Client: How does a binder cover an oily patch when acidic side chains lie along its rim and resist being stripped of water? That is the problem at this site on a response regulator from Pseudoroseomonas.

The target sequence is: MDDTAGPGPPHPCPRTPPAMPTAGSHVVIVDDDPDVCDALRFLLEADGRAARGYASAPEFLRAAPGEDIACLVLDYRLPDRNGLDLARQARALGIAAPILLIAGSPDPGLQQRAERLGIRHVLAKPLADDTLLQAIRDSLGPQDSGQPPTVS

The starting design, a minibinder of 72 residues, is: RSKRDWTEWLLRVLERYLRRALRALRRAIAAALEDEEDEEESATASEAIARFRRIRRRFRELREKLKKKLRR

This is the structural model for those sequences.
């Protein structure tokens, strides 16, 4: 069942009025700890960015086709899958947003596999204080044109 | 484990952000008061204070939750 694309309300065309000039793109966070999601959302909102957290990979995947995602932040260790598998599943749903992957243990092959999925950053825990917010800002940039990420 | 690393990192970053927000608030209040003597600038200062209070309240709530996780 699709979100709003199918038949439903009496109005025949799904039409969104013109949004504010900055369409409501969100930084989306997936981490199985709701307190981590809440804390990251607070930091992003304090930095002036709309953010939304999902404590469950299945809940995120269910909502993802209807989300206006500016950047996706995935914890690598999730209860039911790793963050790379989740990134693959998000790409299969058509999500082209930049992805940042947060991992606790270095994995020599992880960086290469992440790059194949267009993941902009693999950030190793423990993070330096500004690393995550800087990586998010870099992904959103002054130019959020939607062009494919360039591999350096 | 890696959840503890997250929690410790978040506590550090939240405290750092609060300090930066406090410094920015002090500068905004000082600038507003210096520009206009008893003008509408106290409304701008009140707005900055209200924003800081909201941020501080959320910070305290998050800090307590995160500290509780570390005690375990």

Consultant: At the start, binder helix 1 lies across target Val36, Leu40, Leu43 and the loop around Leu127, while helix 2 meets target Phe42, Asp33, Asp35 and Asp38. None of these binders has been made or tested, so every structure and binding effect is a prediction. Each mutant is compared with the template, the best design up to that point.

Client: What comes of Arg16 to Lys, Arg20 to Val and Phe59 to Met?

Consultant: Predicted binding is about the same, and the template stays. On helix 1, Lys16 preserves the salt bridge to target Asp129. Binder Arg20 and Phe59 only graze the target and their replacements make no lasting contact, so there is probably little to lose.

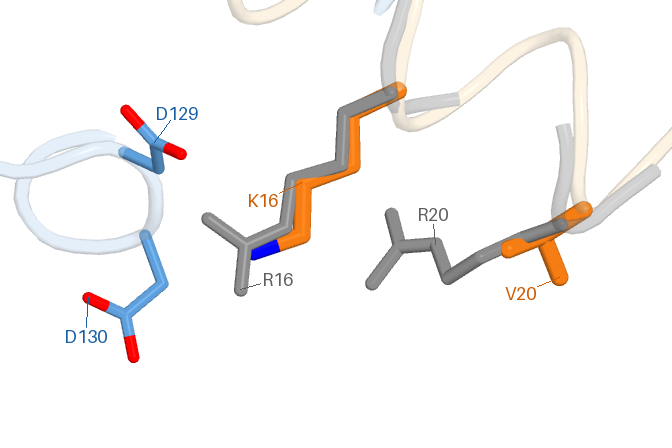
Arg16 to Lys and Arg20 to Val near target Asp129 and Asp130, with old side chains gray, new ones orange and target residues blue. Throughout, dashed lines are the polar contacts of just the one model drawn; a bond that most other predictions lack is treated as absent in the text.

Client: And Leu10 to Phe, Tyr17 to Phe and Arg20 to Glu?

Consultant: The prediction is level, so none is kept. Binder Phe10 covers target Val36, Ala39 and Leu40, as leucine does. Binder Phe17 keeps target Leu43 and Ala46 and adds Asp47 and Leu133, while binder Glu20 has no steady partner. Touching more residues need not improve a design.

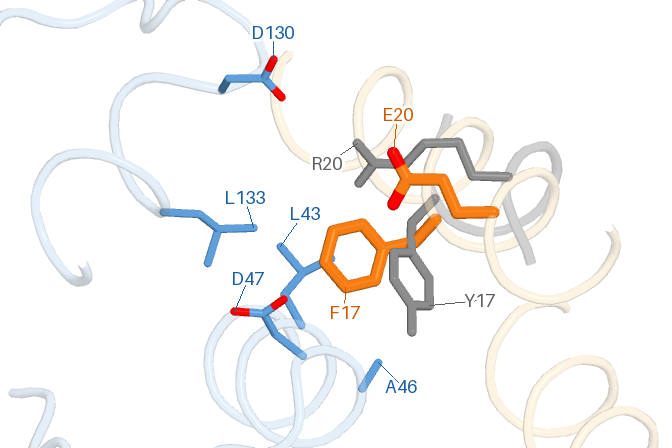
Tyr17 to Phe and Arg20 to Glu, with target Leu43, Ala46, Asp47, Asp130 and Leu133.

Client: What about Leu14 to Met, Tyr17 to Gln and Leu33 to Arg?

Consultant: A large predicted gain makes this mutant the template. Binder Met14 keeps target Phe42 and Leu43 and also reaches Ala39. Binder Gln17 retains target Leu43 but loses Ala46, binder Arg33 stays off the interface, and binder Trp9 picks up target Leu43. Flexible methionine may fit the patch better, but no single swap can take the credit.

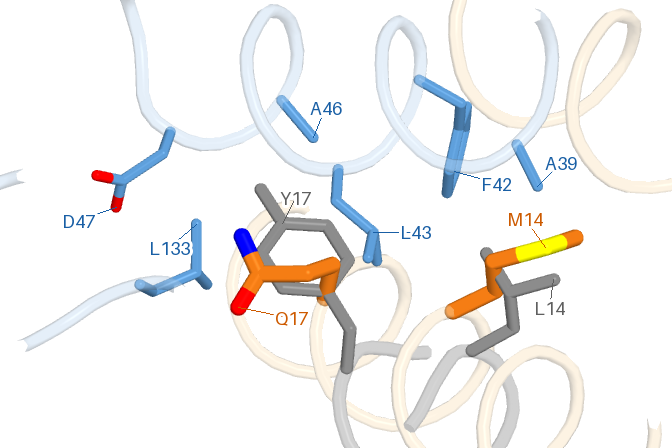
Tyr17 to Gln and Leu14 to Met, with target Ala39, Phe42, Leu43 and Ala46.

Client: How do Trp9 to Arg, Leu10 to Ile and Leu62 to Tyr fare?

Consultant: They bring a large predicted loss and are dropped. In the template, Trp9 lies against target Leu43, Leu127 and Leu132, Leu10 against target Val36, Ala39 and Leu40, and Leu62 against target Asp38 and Phe42. The mutant cannot be placed reliably, perhaps because three hydrophobic contacts change at once.

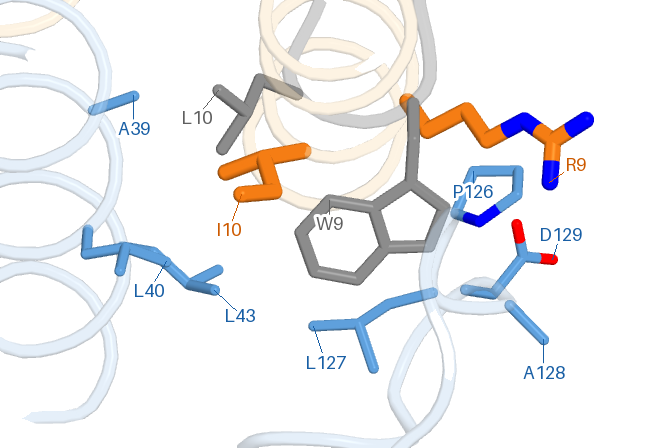
Trp9 to Arg and Leu10 to Ile, with target Ala39, Leu40, Leu43 and Leu127.

Client: What does Trp9 to Ser do alone?

Consultant: It gives a predicted gain and is carried forward. Serine touches only target Pro126, giving up tryptophan's broad packing and its hydrogen bonds to the backbone of target Leu127 and Ala128. Binder Arg12 loses its salt bridge to target Asp129, while binder Arg51 gains a hydrogen bond to the backbone of target Glu45. Removing bulk may let the helices settle better.

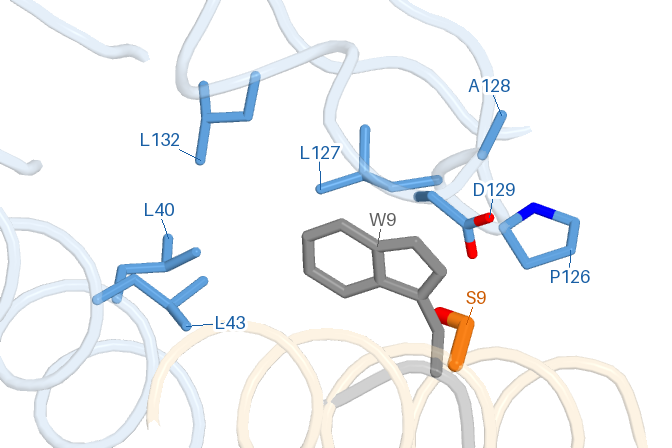
Trp9 to Ser, with target Leu43, Pro126, Leu127, Ala128 and Leu132.

Client: And Leu62 to Gln, on helix 2?

Consultant: The predicted loss is large, so leucine stays. It rests on target Asp38 and Phe42, whereas glutamine keeps only Asp38. A polar amide is probably a poor substitute for hydrocarbon against that aromatic ring.

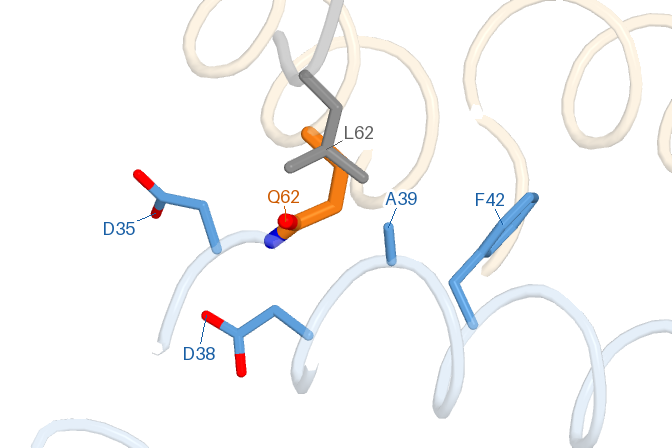
Leu62 to Gln, with target Asp35, Asp38, Ala39 and Phe42.

Client: Suppose the swaps are Ile55 to Thr, Arg58 to Glu and Lys69 to Gln?

Consultant: That mutant is set aside with a large predicted loss. Binder Thr55 keeps target Phe42 but loses Ala46. Binder Glu58 forfeits the salt bridge to target Asp38 and hardly reaches Phe42. Binder Gln69 trades salt bridges with target Asp33 and Asp35 for a hydrogen bond to Asp35. Less positive charge beside an acidic rim is a plausible cause, as is thinner packing.

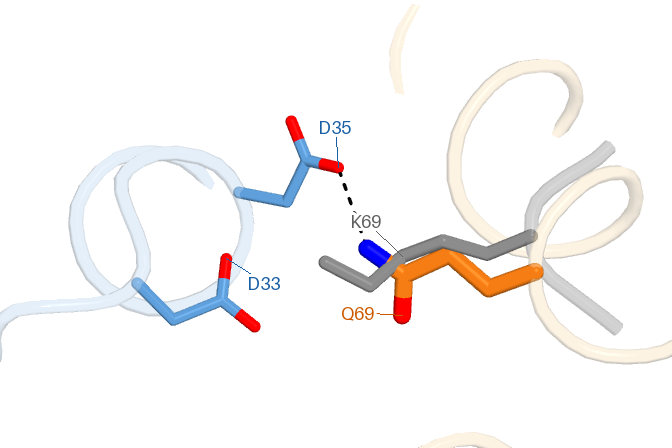
Lys69 to Gln, with target Asp33 and Asp35.

Client: What about just Ile55 to Leu?

Consultant: Neither gain nor loss is predicted, and the template stands. Both isomers cover target Phe42 and Ala46, so either shape seems acceptable. A new salt bridge from binder Arg58 to target Glu45 brings no evident benefit.

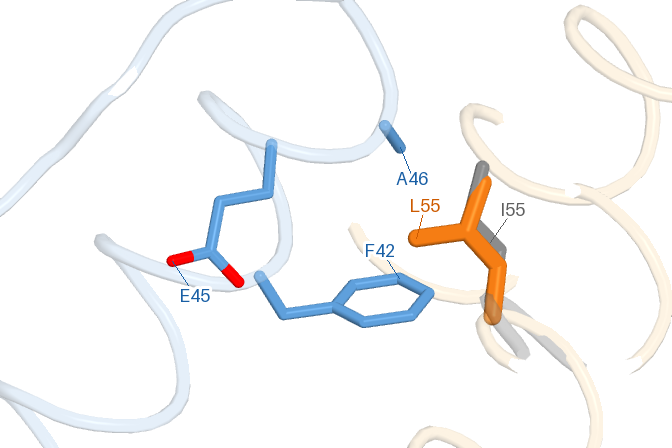
Ile55 to Leu near target Phe42, Glu45 and Ala46, with the old binder laid onto the new pose.

Client: And Trp6 to Tyr with Lys69 to Arg?

Consultant: The pair is predicted to be neutral and is not adopted. On helix 1, Tyr6 holds target Val36, Lys125 and Leu127, losing Pro126. Binder Arg69 keeps the salt bridges to target Asp33 and Asp35. Preserving a ring and a positive charge apparently suffices.

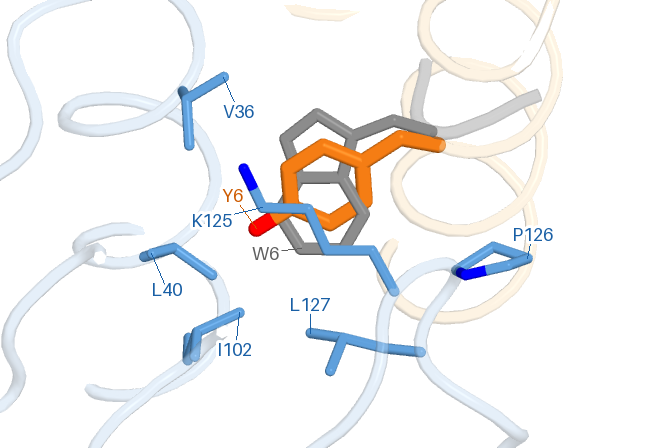
Trp6 to Tyr, with target Val36, Lys125, Pro126 and Leu127.

Client: How does Leu66 to Trp turn out?

Consultant: As a large predicted loss, leaving the template unchanged. This helix 2 leucine only brushes target Asp35 and Ala39, and tryptophan presses against both. Binder Arg58 and Lys65 gain salt bridges, while binder Arg51 loses its hydrogen bond to the backbone of target Glu45. These contacts don't explain so large a loss.

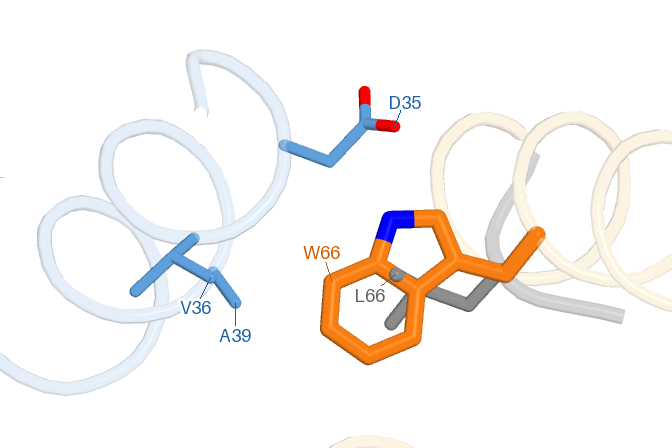
Leu66 to Trp, with target Asp35, Val36 and Ala39.

Client: What follows from Arg16 to Phe and Lys69 to Pro?

Consultant: Predicted binding suffers a large loss, and both are discarded. The swaps remove the charges that pair with target Asp129, Asp33 and Asp35, and no dependable bound arrangement emerges. Proline also lacks the backbone hydrogen a helix uses, so it may fray the end of helix 2.

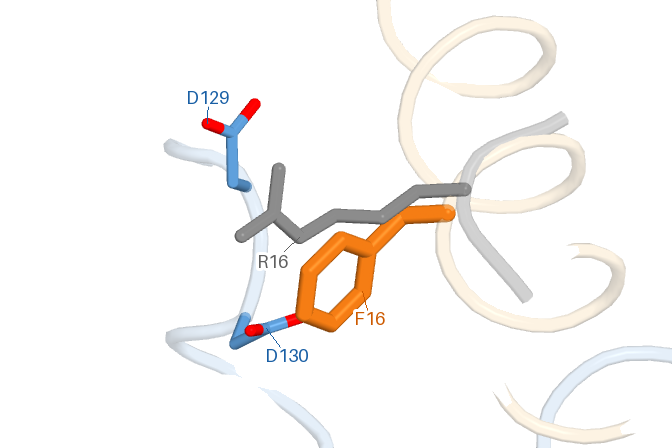
Arg16 to Phe near target Asp129 and Asp130, with the mutant laid onto the earlier design's pose.

Client: And Ser9 to Lys, Val13 to Lys and Arg51 to Ile?

Consultant: Here too the predicted loss is large, and nothing is kept. In the template, Ser9 touches target Pro126, Val13 meets target Leu43 and Asp129, and Arg51 bonds to the backbone of target Glu45 and Ala46. The mutant's placement is uncertain. Burying a charge against target Leu43 could be costly, though the other swaps may contribute.

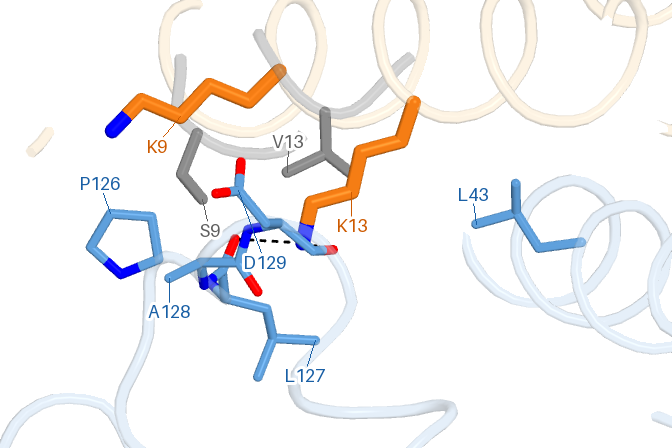
Val13 to Lys and Ser9 to Lys, with target Leu43, Pro126 and Asp129.

Client: What of Val13 to Leu with Leu62 to Ile?

Consultant: This is a predicted gain, and it becomes the template. Binder Leu13 keeps target Leu43 and Asp129, and binder Ile62 adds target Ala39 to Asp38 and Phe42. Elsewhere in the binder, Arg58 pairs with target Glu45, Leu66 settles on target Asp35, and Arg16 loses its salt bridge to target Asp129. Either swap, or both, may make the hydrophobic fit snugger.

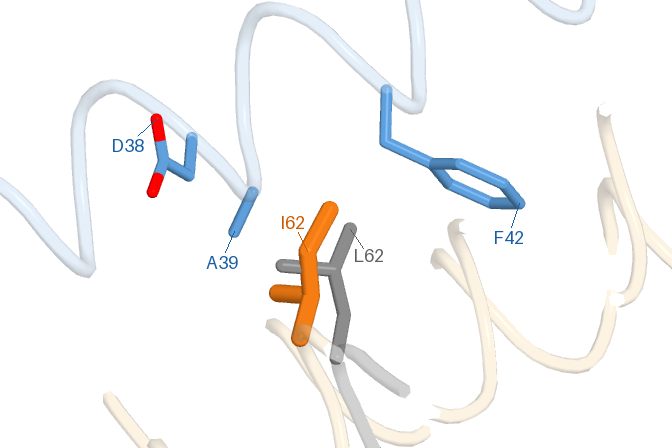
Leu62 to Ile, with target Asp38, Ala39 and Phe42.

Client: How about Arg51 to Tyr, Arg58 to Glu and Leu66 to Phe?

Consultant: A loss is predicted, so the template holds. Binder Tyr51 lacks arginine's hydrogen bonds to the target backbone, and binder Glu58 keeps target Phe42 but cannot pair with Glu45. Binder Phe66 spreads onto target Val36 and Ala39, yet binder Ile62 leaves target Phe42 and binder Lys65 parts from target Asp38. The added packing seemingly fails to compensate.

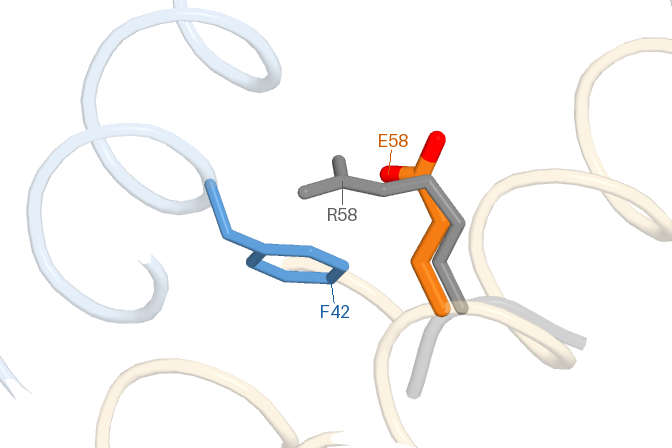
Arg58 to Glu near target Phe42, with the old binder laid onto the new pose.

Client: And Gln17 to Asp, Ile62 to Leu and Lys69 to Gln?

Consultant: A large predicted loss rules them out. Binder Asp17 loses target Leu43, binder Leu62 loses target Ala39, and binder Gln69 offers target Asp33 and Asp35 hydrogen bonds in place of salt bridges. Leu62 serves in earlier templates, so I suspect the shift toward negative charge against an acidic surface.

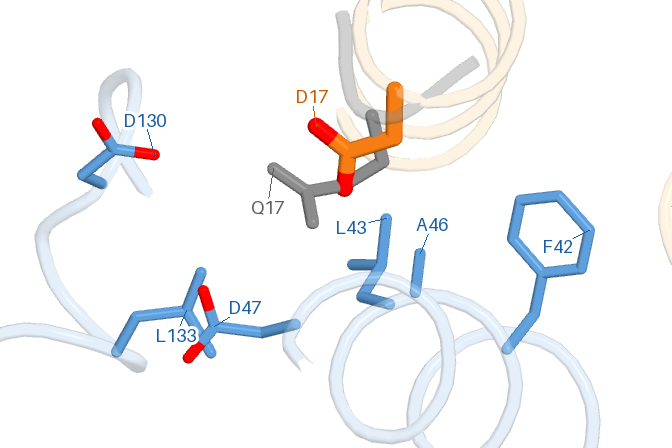
Gln17 to Asp, with target Leu43, Ala46, Asp47 and Asp130.

Client: What happens with Thr44 to Trp and Arg51 to Met?

Consultant: They give a predicted loss and are left behind. On helix 2, Trp44 finds target Pro17, where threonine has no partner. Methionine's side chain cannot donate arginine's hydrogen bonds to the backbone of target Glu45 and Ala46, and binder Gln17 slips off target Ala46. Those losses may outweigh the new contact.

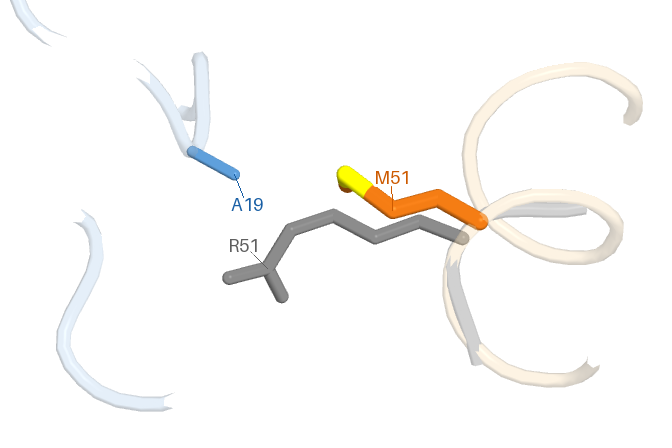
Arg51 to Met and target Ala19, with the old binder laid onto the new pose.

Client: And Ser9 to Arg, Leu10 to Arg and Met14 to Lys?

Consultant: The mutant shows a large predicted loss and goes no further. Binder Ser9 only skims the target loop, but binder Leu10 and Met14 together cover target Val36, Ala39, Phe42 and Leu43. With charges there, no convincing complex is predicted. The likely reason is that nonpolar surface cannot repay a charge for the water it sheds.

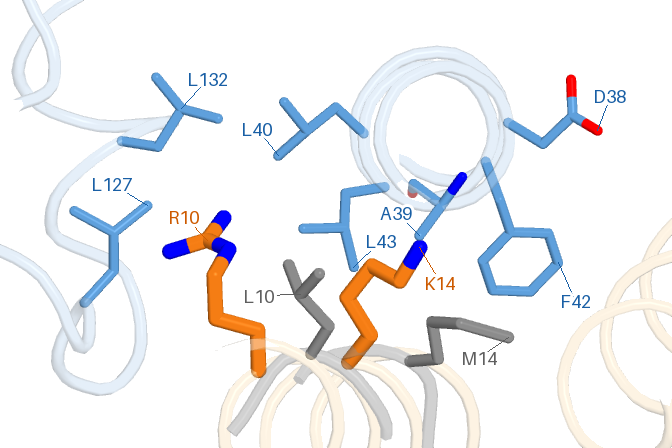
Leu10 to Arg and Met14 to Lys near target Ala39, Leu40, Phe42 and Leu43, with the mutant laid onto the earlier design's pose.

Client: What does Glu15 to Gly do?

Consultant: It leaves the prediction essentially unchanged, and glutamate stays. Neither residue has a steady contact with the target. Glycine tends to destabilize helices, but no such cost shows at this spot in helix 1.

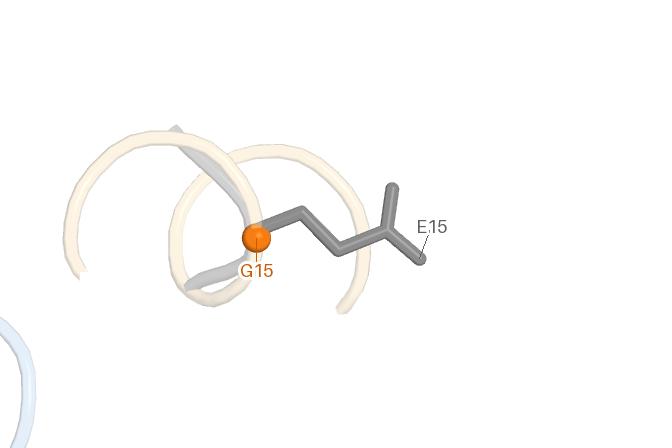
Glu15 to Gly, with no target residue close enough to be drawn.

Client: And Lys65 to Arg?

Consultant: Predicted binding holds steady, so lysine remains. Both lie against target Asp35 and pair with Asp38 from helix 2. Arginine adds a salt bridge to target Asp35, but the positive charge itself may be what counts.

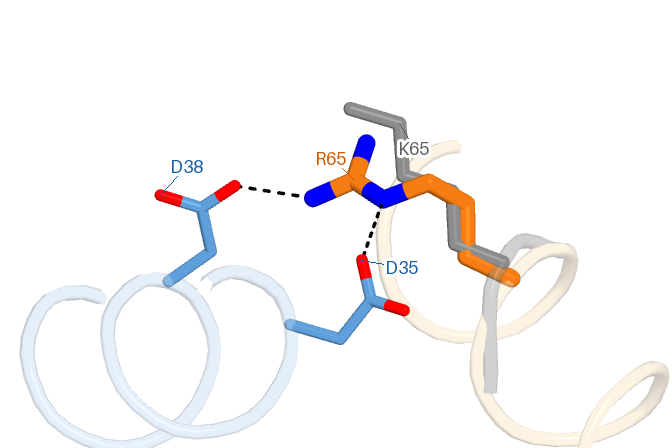
Lys65 to Arg, with target Asp35 and Asp38.

Client: Which design comes out best overall?

Consultant: The one carrying Trp9 to Ser, Val13 to Leu, Leu14 to Met, Tyr17 to Gln, Leu33 to Arg and Leu62 to Ile. It shows a large predicted gain over the start, with a confidently modelled interface.

Its sequence is: RSKRDWTESLLRLMERQLRRALRALRRAIAAAREDEEDEEESATASEAIARFRRIRRRFREIREKLKKKLRR

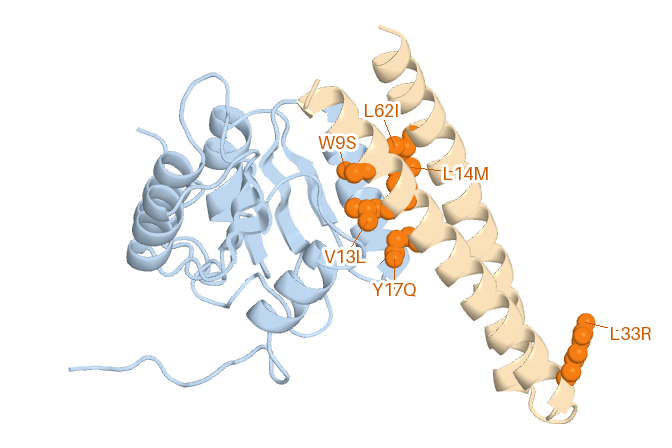
The whole final complex, target pale blue and binder pale orange, with side chains that differ from the start as orange spheres.

Client: So what does this target want from a binder?

Consultant: The predictions favor a hydrophobic center. On helix 1, that means an aromatic residue at 6 against target Val36 and the Lys125 to Leu127 loop, with binder Leu10, Leu13 and Met14 over target Val36, Ala39, Phe42 and Leu43. Small serine is favored at binder position 9, and neutral glutamine suits 17. On helix 2, medium aliphatic side chains at 55 and 62 cover target Phe42.

Around that center they favor positive charge: binder Lys65 and Lys69 for target Asp33, Asp35 and Asp38, and binder Arg51 and Arg58 for the backbone and side chain of target Glu45. Binder Arg16 and Arg20 pair with target Asp130, though Arg20 appears dispensable in the starting design.

Single swaps argue against glutamine at binder position 62 and tryptophan at 9 or 66. Combined swaps suggest, less firmly, avoiding charges at 9, 10, 13 and 14, acids at 17 and 58, and the removal of positive charge at 51 or 69.